Researcher: What is the target, and where does the binder sit?

Modeller: It is a DUF7832 domain-containing protein from Methylococcaceae, possibly just one domain. A nanobody is modelled against a site of helices, strands and loops, where acidic and hydrophobic side chains mix. All structures and outcomes here are computed predictions, unverified by measurement.

Researcher: The target sequence is: MSYDQGYWHTDECSKQGLPEENAATHIAVYVLWCIKRNFLSDEMEQLDPEALRQVRGGQLSAAQYFENSMDWKFGEWCLNDAGNQFTLAYYDNYLADIYQYFPSIVYGKWSELDANSVTEFLDSKYLDFTQGKFRKKKPWWRFW

The starting nanobody, numbered sequentially rather than by an antibody scheme, is: EVQLVESGGGLVQAGGSLRLSCVASGITSNMIYMAWYRQPPGNERDWVATIFRDRTAYADSVKGRFTVSRDNAKNTLYLQMNSLEPEDTATYYCWDFYNEIWGQGTLVTVSS

In silico complex, binder last:
């Protein structure tokens, strides 16, 4: 099950007169945060380990990694258990939060964004989650 | 409409081999991003192997024994399963990441 895809945002990005590649910027920032916090699944660590080393070393942008190594698809299979527990609880609010606090990354150009400010914000949200300050969402996509 | 049909399952003795096939029909993305999952009796579906373009990934439990591959001309995904163990007994499903669909599954039973 996908949390988000760059393909879901291309129409709106194009309507705003922006390059299609900007459709996935907010997802790529989230993926960068997951890489920094070791939240990627074993599956993702195996599929393109050289690209991951380059992202971690600063030689490859997370935007290029998300497009080329993840096929612009971000979902449950991309993350380990810790990553999925947080992302399931938080991701529905993520777009609203970045629109409010970091509007420049919504359809923003990767080379111009301040990724560190967003990843620090995500660290703060993750800390809140680990302290029980979020209500855990029921997985609506799973049968009960 | 895209459909996935798995085949090649059956009863095999431990140590044996099977090759599973997953044939895609309809409008497809050339099977660029595909996976195999399995569901052991009474358990949840578990990831087995993924292929993305020319890259592959495997669950620890099957590394070195299973190989995922693809024949684009036949719109077919394969899973070669060697050195089968009773713990490999499951219904095996293919998954298409592009269309987000499952096949119907093929049962593999490994007897001791």

How would E100N change its engagement with the target?

Modeller: It is predicted to weaken engagement greatly. Glu100 in the binder's CDR3 hydrogen-bonds to target Ser2 and Gln5. Asparagine is shorter and uncharged, so it may be a poor partner for them. The mutant has no reliable pose, and the starting design remains our reference.

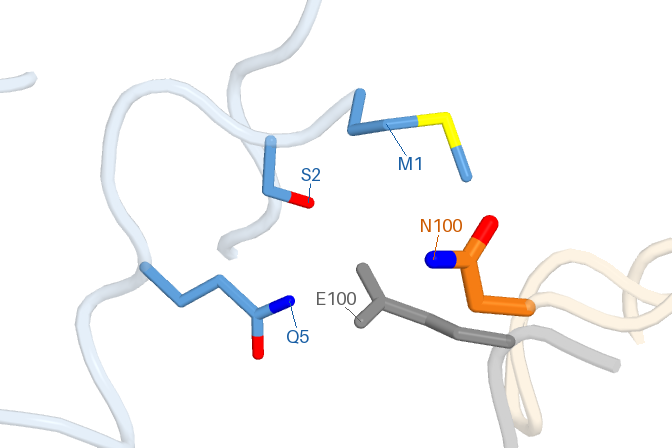
E100N near target Met1, Ser2 and Gln5, with the old side chain gray, the new one orange and target residues blue. These views use one predicted model apiece and draw its polar contacts as dashes; the text counts only contacts that most of the models share.

Researcher: Is the binder improved by R53G?

Modeller: It appears not; predicted binding worsens. Arg53 in CDR2 hydrogen-bonds to the backbone of target Asn68, whereas glycine makes no stable contact and may loosen the loop. The reference stays.

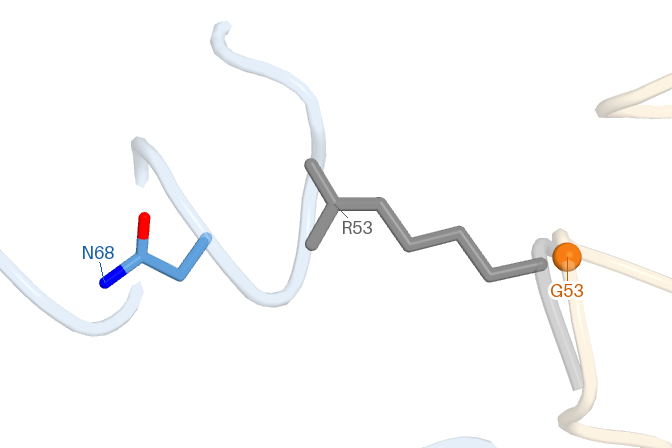
R53G near target Asn68.

Researcher: Is R55K/T56I/Y98W harmful or helpful to the complex?

Modeller: Helpful, by prediction, and it becomes the reference. In CDR2, Lys55 keeps arginine's salt bridge to target Asp48 and its packing on Leu47 and Asp48, but loses the hydrogen bond to Leu47's backbone. Thr56 was marginal, and isoleucine finds no lasting partner. In CDR3, Tyr98 only grazed target Lys73, while the larger tryptophan packs against Tyr7, Asp71 and Lys73 and hydrogen-bonds to Asp71.

Binder Tyr37 and Lys63 also gain hydrogen bonds to target Glu43 and Gln46, while Arg53 and Tyr58 lose theirs. No single mutation can take the credit.

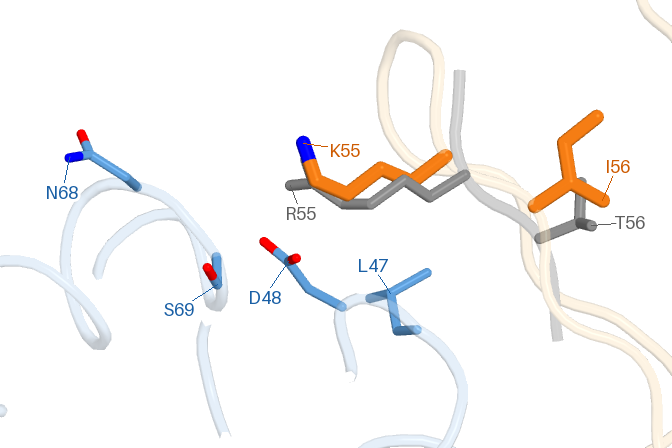
R55K and T56I near target Leu47, Asp48, Asn68 and Ser69.

Researcher: How would Y33R change engagement?

Modeller: It leaves predicted engagement about the same. Tyr33 in CDR1 packs against target Asp71 and Lys73 and hydrogen-bonds to Trp77. Arginine trades those contacts for a salt bridge to target Glu43, perhaps an even exchange. Tyrosine stays.

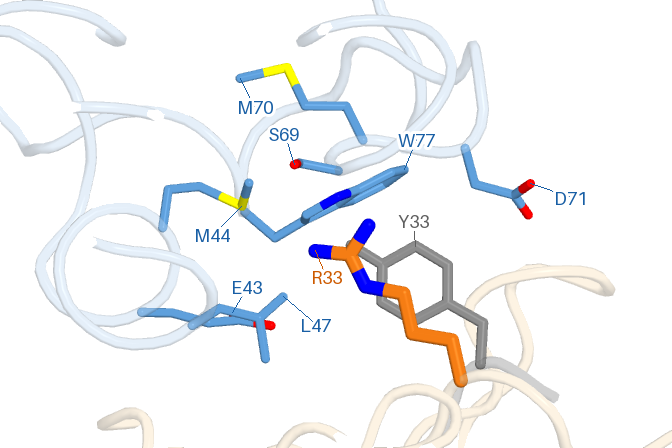
Y33R near target Glu43, Asp71 and Trp77.

Researcher: Is the binder improved by A57P?

Modeller: It appears not; little changes in the prediction. Proline at this CDR2 position lies against target Gln46 and Leu47 as alanine does, so its compact ring seems to fit. The reference keeps alanine.

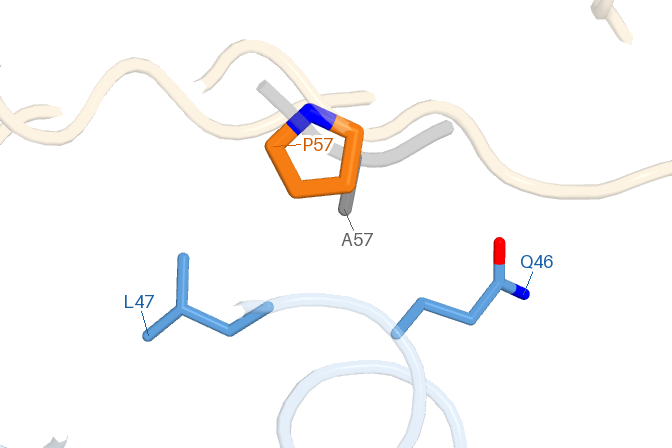
A57P near target Gln46 and Leu47.

Researcher: Is A57M harmful or helpful?

Modeller: Very harmful, according to the model, which cannot place the mutant with confidence. Methionine is probably too long for the space alanine fills beside target Gln46 and Leu47. It is dropped.

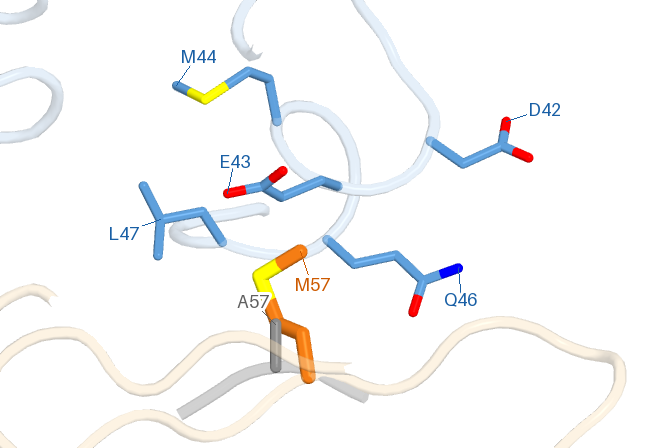
A57M near target Glu43, Gln46 and Leu47.

Researcher: How would T50N change engagement?

Modeller: It is expected to weaken engagement sharply. Thr50 in CDR2 packs against target Glu43 and hydrogen-bonds to it. Asparagine can also donate hydrogen bonds, but its geometry may not suit this spot. No dependable pose emerges, so threonine stays.

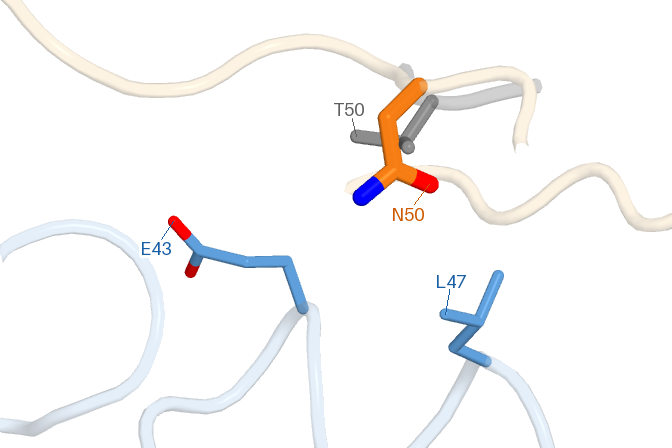
T50N near target Glu43 and Leu47.

Researcher: Is the binder improved by E100H?

Modeller: It appears not; predicted binding is far worse, with no convincing pose. Histidine's ring probably cannot reproduce the carboxylate's hydrogen bonds to target Ser2 and Gln5. Glutamate stays.

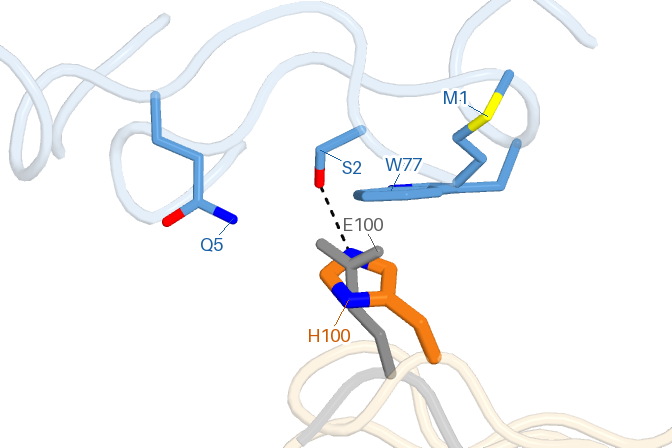
E100H near target Ser2, Gln5 and Trp77.

Researcher: Is F52K/F97K/E100S harmful or helpful?

Modeller: Harmful in the model, so the reference holds. Phe52 in CDR2 rests on target Leu47, Ser69 and Asp71; lysine instead forms a salt bridge to Asp71 and a hydrogen bond to Ser69's backbone. In CDR3, Lys97 swaps phenylalanine's packing on target Trp77 for a salt bridge to Glu43, and Ser100 loses glutamate's hydrogen bonds. The new charge pairs apparently cannot repay the combined losses.

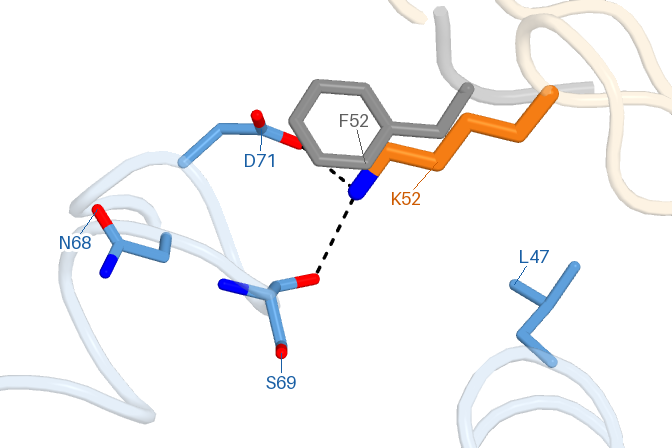
F52K near target Leu47, Ser69 and Asp71.

Researcher: How would Y33F/F52I/F97R change engagement?

Modeller: Predicted engagement falls steeply, and the pose becomes uncertain. The mutant removes the hydroxyl that binder Tyr33 offers target Trp77, along with the rings at 52 and 97 that cover target Leu47 and Trp77. Any of these could matter, and none is kept.

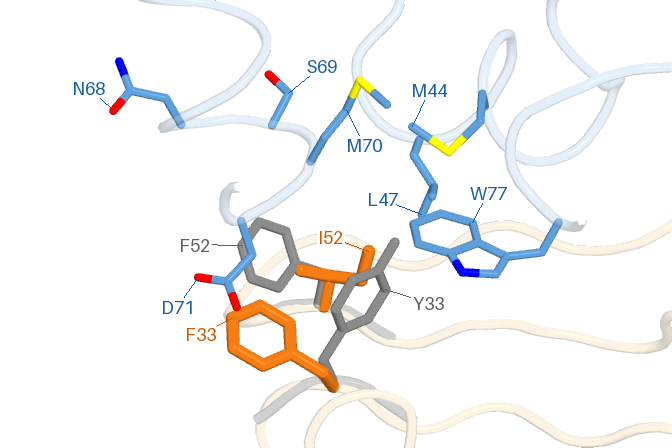
Y33F and F52I near target Leu47, Asp71 and Trp77.

Researcher: Is the binder improved by Y33T?

Modeller: It appears not; modelled binding is much worse, without a reliable pose. Since arginine is tolerated, losing the ring cannot be the whole explanation. Short, branched threonine may fail to replace tyrosine's contacts with target Asp71, Lys73 and Trp77. Tyrosine stays.

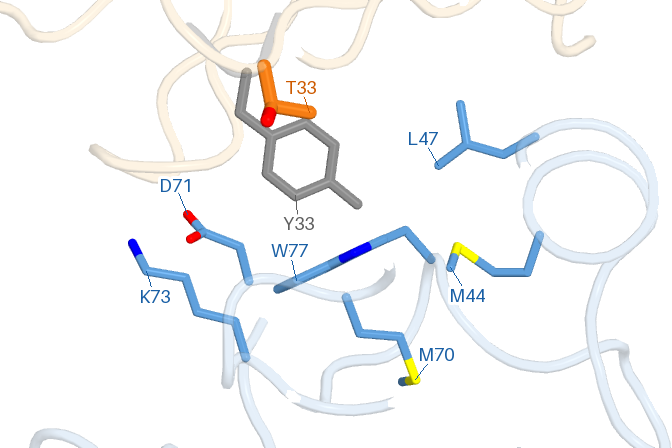
Y33T near target Asp71, Lys73 and Trp77.

Researcher: Is T50V/Y58Q/E100R harmful or helpful?

Modeller: Strongly harmful, by prediction, with no trustworthy pose. Valine lacks the hydroxyl that Thr50 offers target Glu43, and arginine reverses the charge facing target Ser2 and Gln5. Tyr58 in CDR2 only brushes target Gln46. The blame cannot be divided, and the reference stands.

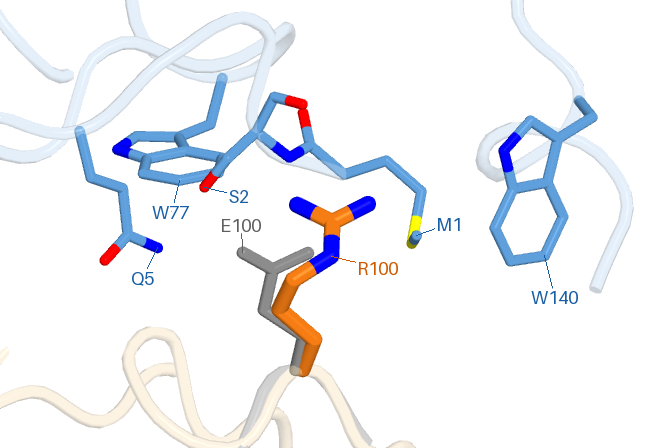
E100R, laid onto the reference's pose, near target Ser2, Gln5 and Trp77.

Researcher: How would F52Y/F97L/E100F change engagement?

Modeller: It weakens predicted engagement. Tyr52 keeps phenylalanine's packing and adds a hydrogen bond to the backbone of target Asn68, and Leu97 still meets Trp77. Phe100 lies against target Ser2 and Trp77 but cannot make glutamate's hydrogen bonds. That loss is a plausible cause, though binder Tyr33 and Trp98 also lose some packing. The mutant is set aside.

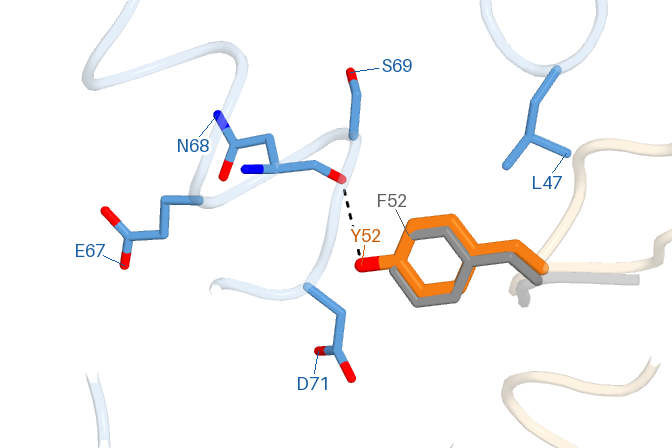
F52Y near target Leu47, Asn68, Ser69 and Asp71.

Researcher: Is the binder improved by Y33N?

Modeller: It appears not; the prediction is about level. Asparagine gives up tyrosine's contacts but hydrogen-bonds to target Asp71. Elsewhere, binder Trp47 and Arg53 gain hydrogen bonds while Lys55 loses its salt bridge. Like arginine, asparagine finds an acidic partner, which may explain why both are tolerated. The reference is unchanged.

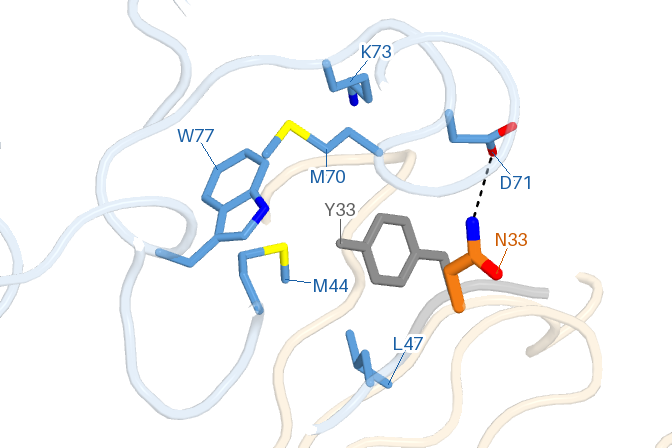
Y33N near target Asp71, Lys73 and Trp77.

Researcher: Is F97Y harmful or helpful?

Modeller: Helpful, the model predicts. The ring still packs against target Trp77, and the added hydroxyl hydrogen-bonds to Glu43. The gain probably comes from adding a polar contact without sacrificing packing. This mutant becomes the reference.

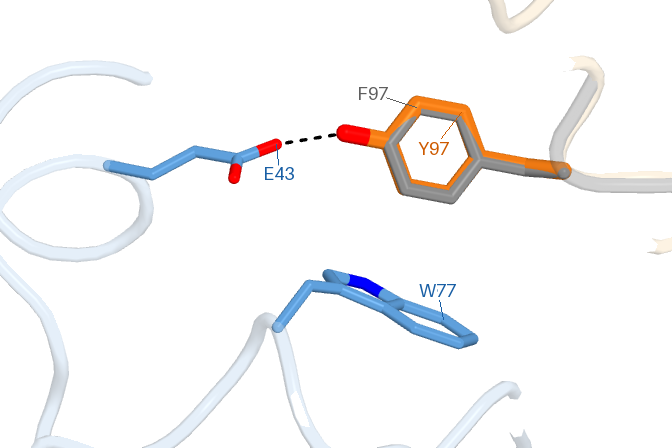
F97Y near target Glu43 and Trp77.

Researcher: How would Y33R change engagement with Tyr97 in place?

Modeller: Predicted engagement is again roughly unchanged. Arginine exchanges tyrosine's contacts for the salt bridge to target Glu43, and the backbones of binder Tyr97 and Trp98 gain hydrogen bonds to target Lys73. These seem only to compensate, so Tyr33 stays.

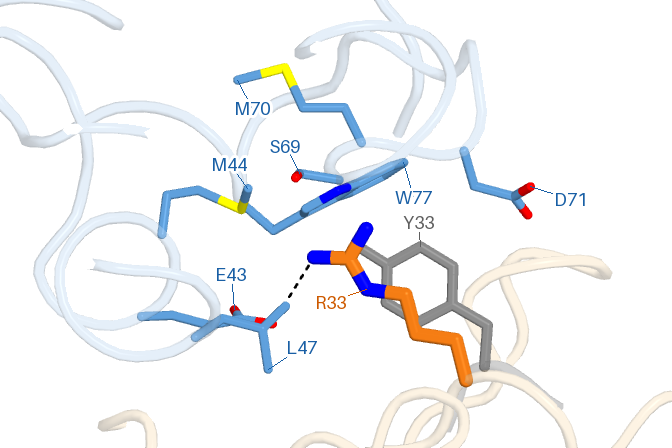
Y33R near target Glu43, Asp71 and Trp77.

Researcher: Is the binder improved by W98D?

Modeller: It appears so; predicted binding strengthens. In the current reference, Trp98 simply packs against target Lys73, whereas aspartate forms a salt bridge with it. That attraction seems to outweigh repulsion from nearby target Asp71. The mutation is kept.

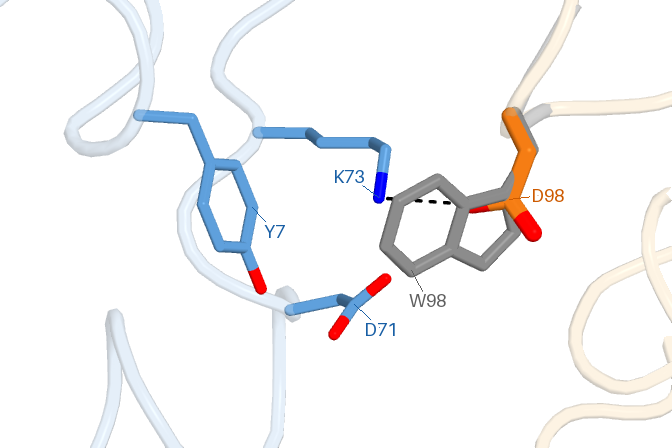
W98D near target Tyr7, Asp71 and Lys73.

Researcher: Which design is best overall?

Modeller: That last mutant, R55K/T56I/F97Y/Y98D relative to the start. It is predicted to be far better than the starting design, with a confidently modelled interface.

Its sequence is: EVQLVESGGGLVQAGGSLRLSCVASGITSNMIYMAWYRQPPGNERDWVATIFRDKIAYADSVKGRFTVSRDNAKNTLYLQMNSLEPEDTATYYCWDYDNEIWGQGTLVTVSS

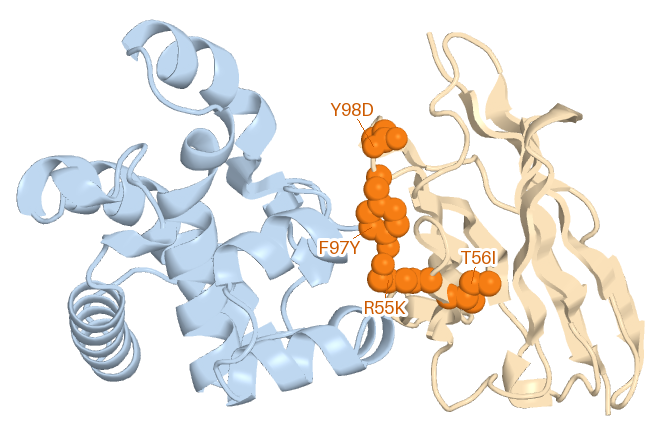
The final complex, with the target pale blue, the binder pale orange and side chains that differ from the start as orange spheres.

Researcher: What does this target want from a binder?

Modeller: In CDR3, the predictions favor glutamate at 100 for target Ser2 and Gln5, tyrosine at 97 to span Trp77 and Glu43, and aspartate at 98 for Lys73. In CDR2, they favor threonine at 50 for target Glu43 and a compact residue at 57 against Gln46 and Leu47. A ring at 52 over target Leu47 and a positive charge at 55 for Asp48 also feature, though neither is tested alone. Position 33 accepts tyrosine, arginine or asparagine, each with a polar partner.

The framework contributes too: in the final model, binder Tyr37, Trp47 and Lys63 meet the target's helical stretch from Asp42 to Gln46, while Glu44, Arg45 and Trp102 meet its tail from Arg142 to Trp144.

The predictions argue against replacing Glu100 or Thr50, and against methionine at 57, threonine at 33 or glycine at 53. A new salt bridge is no guarantee of improvement, so weigh it against the contacts it displaces.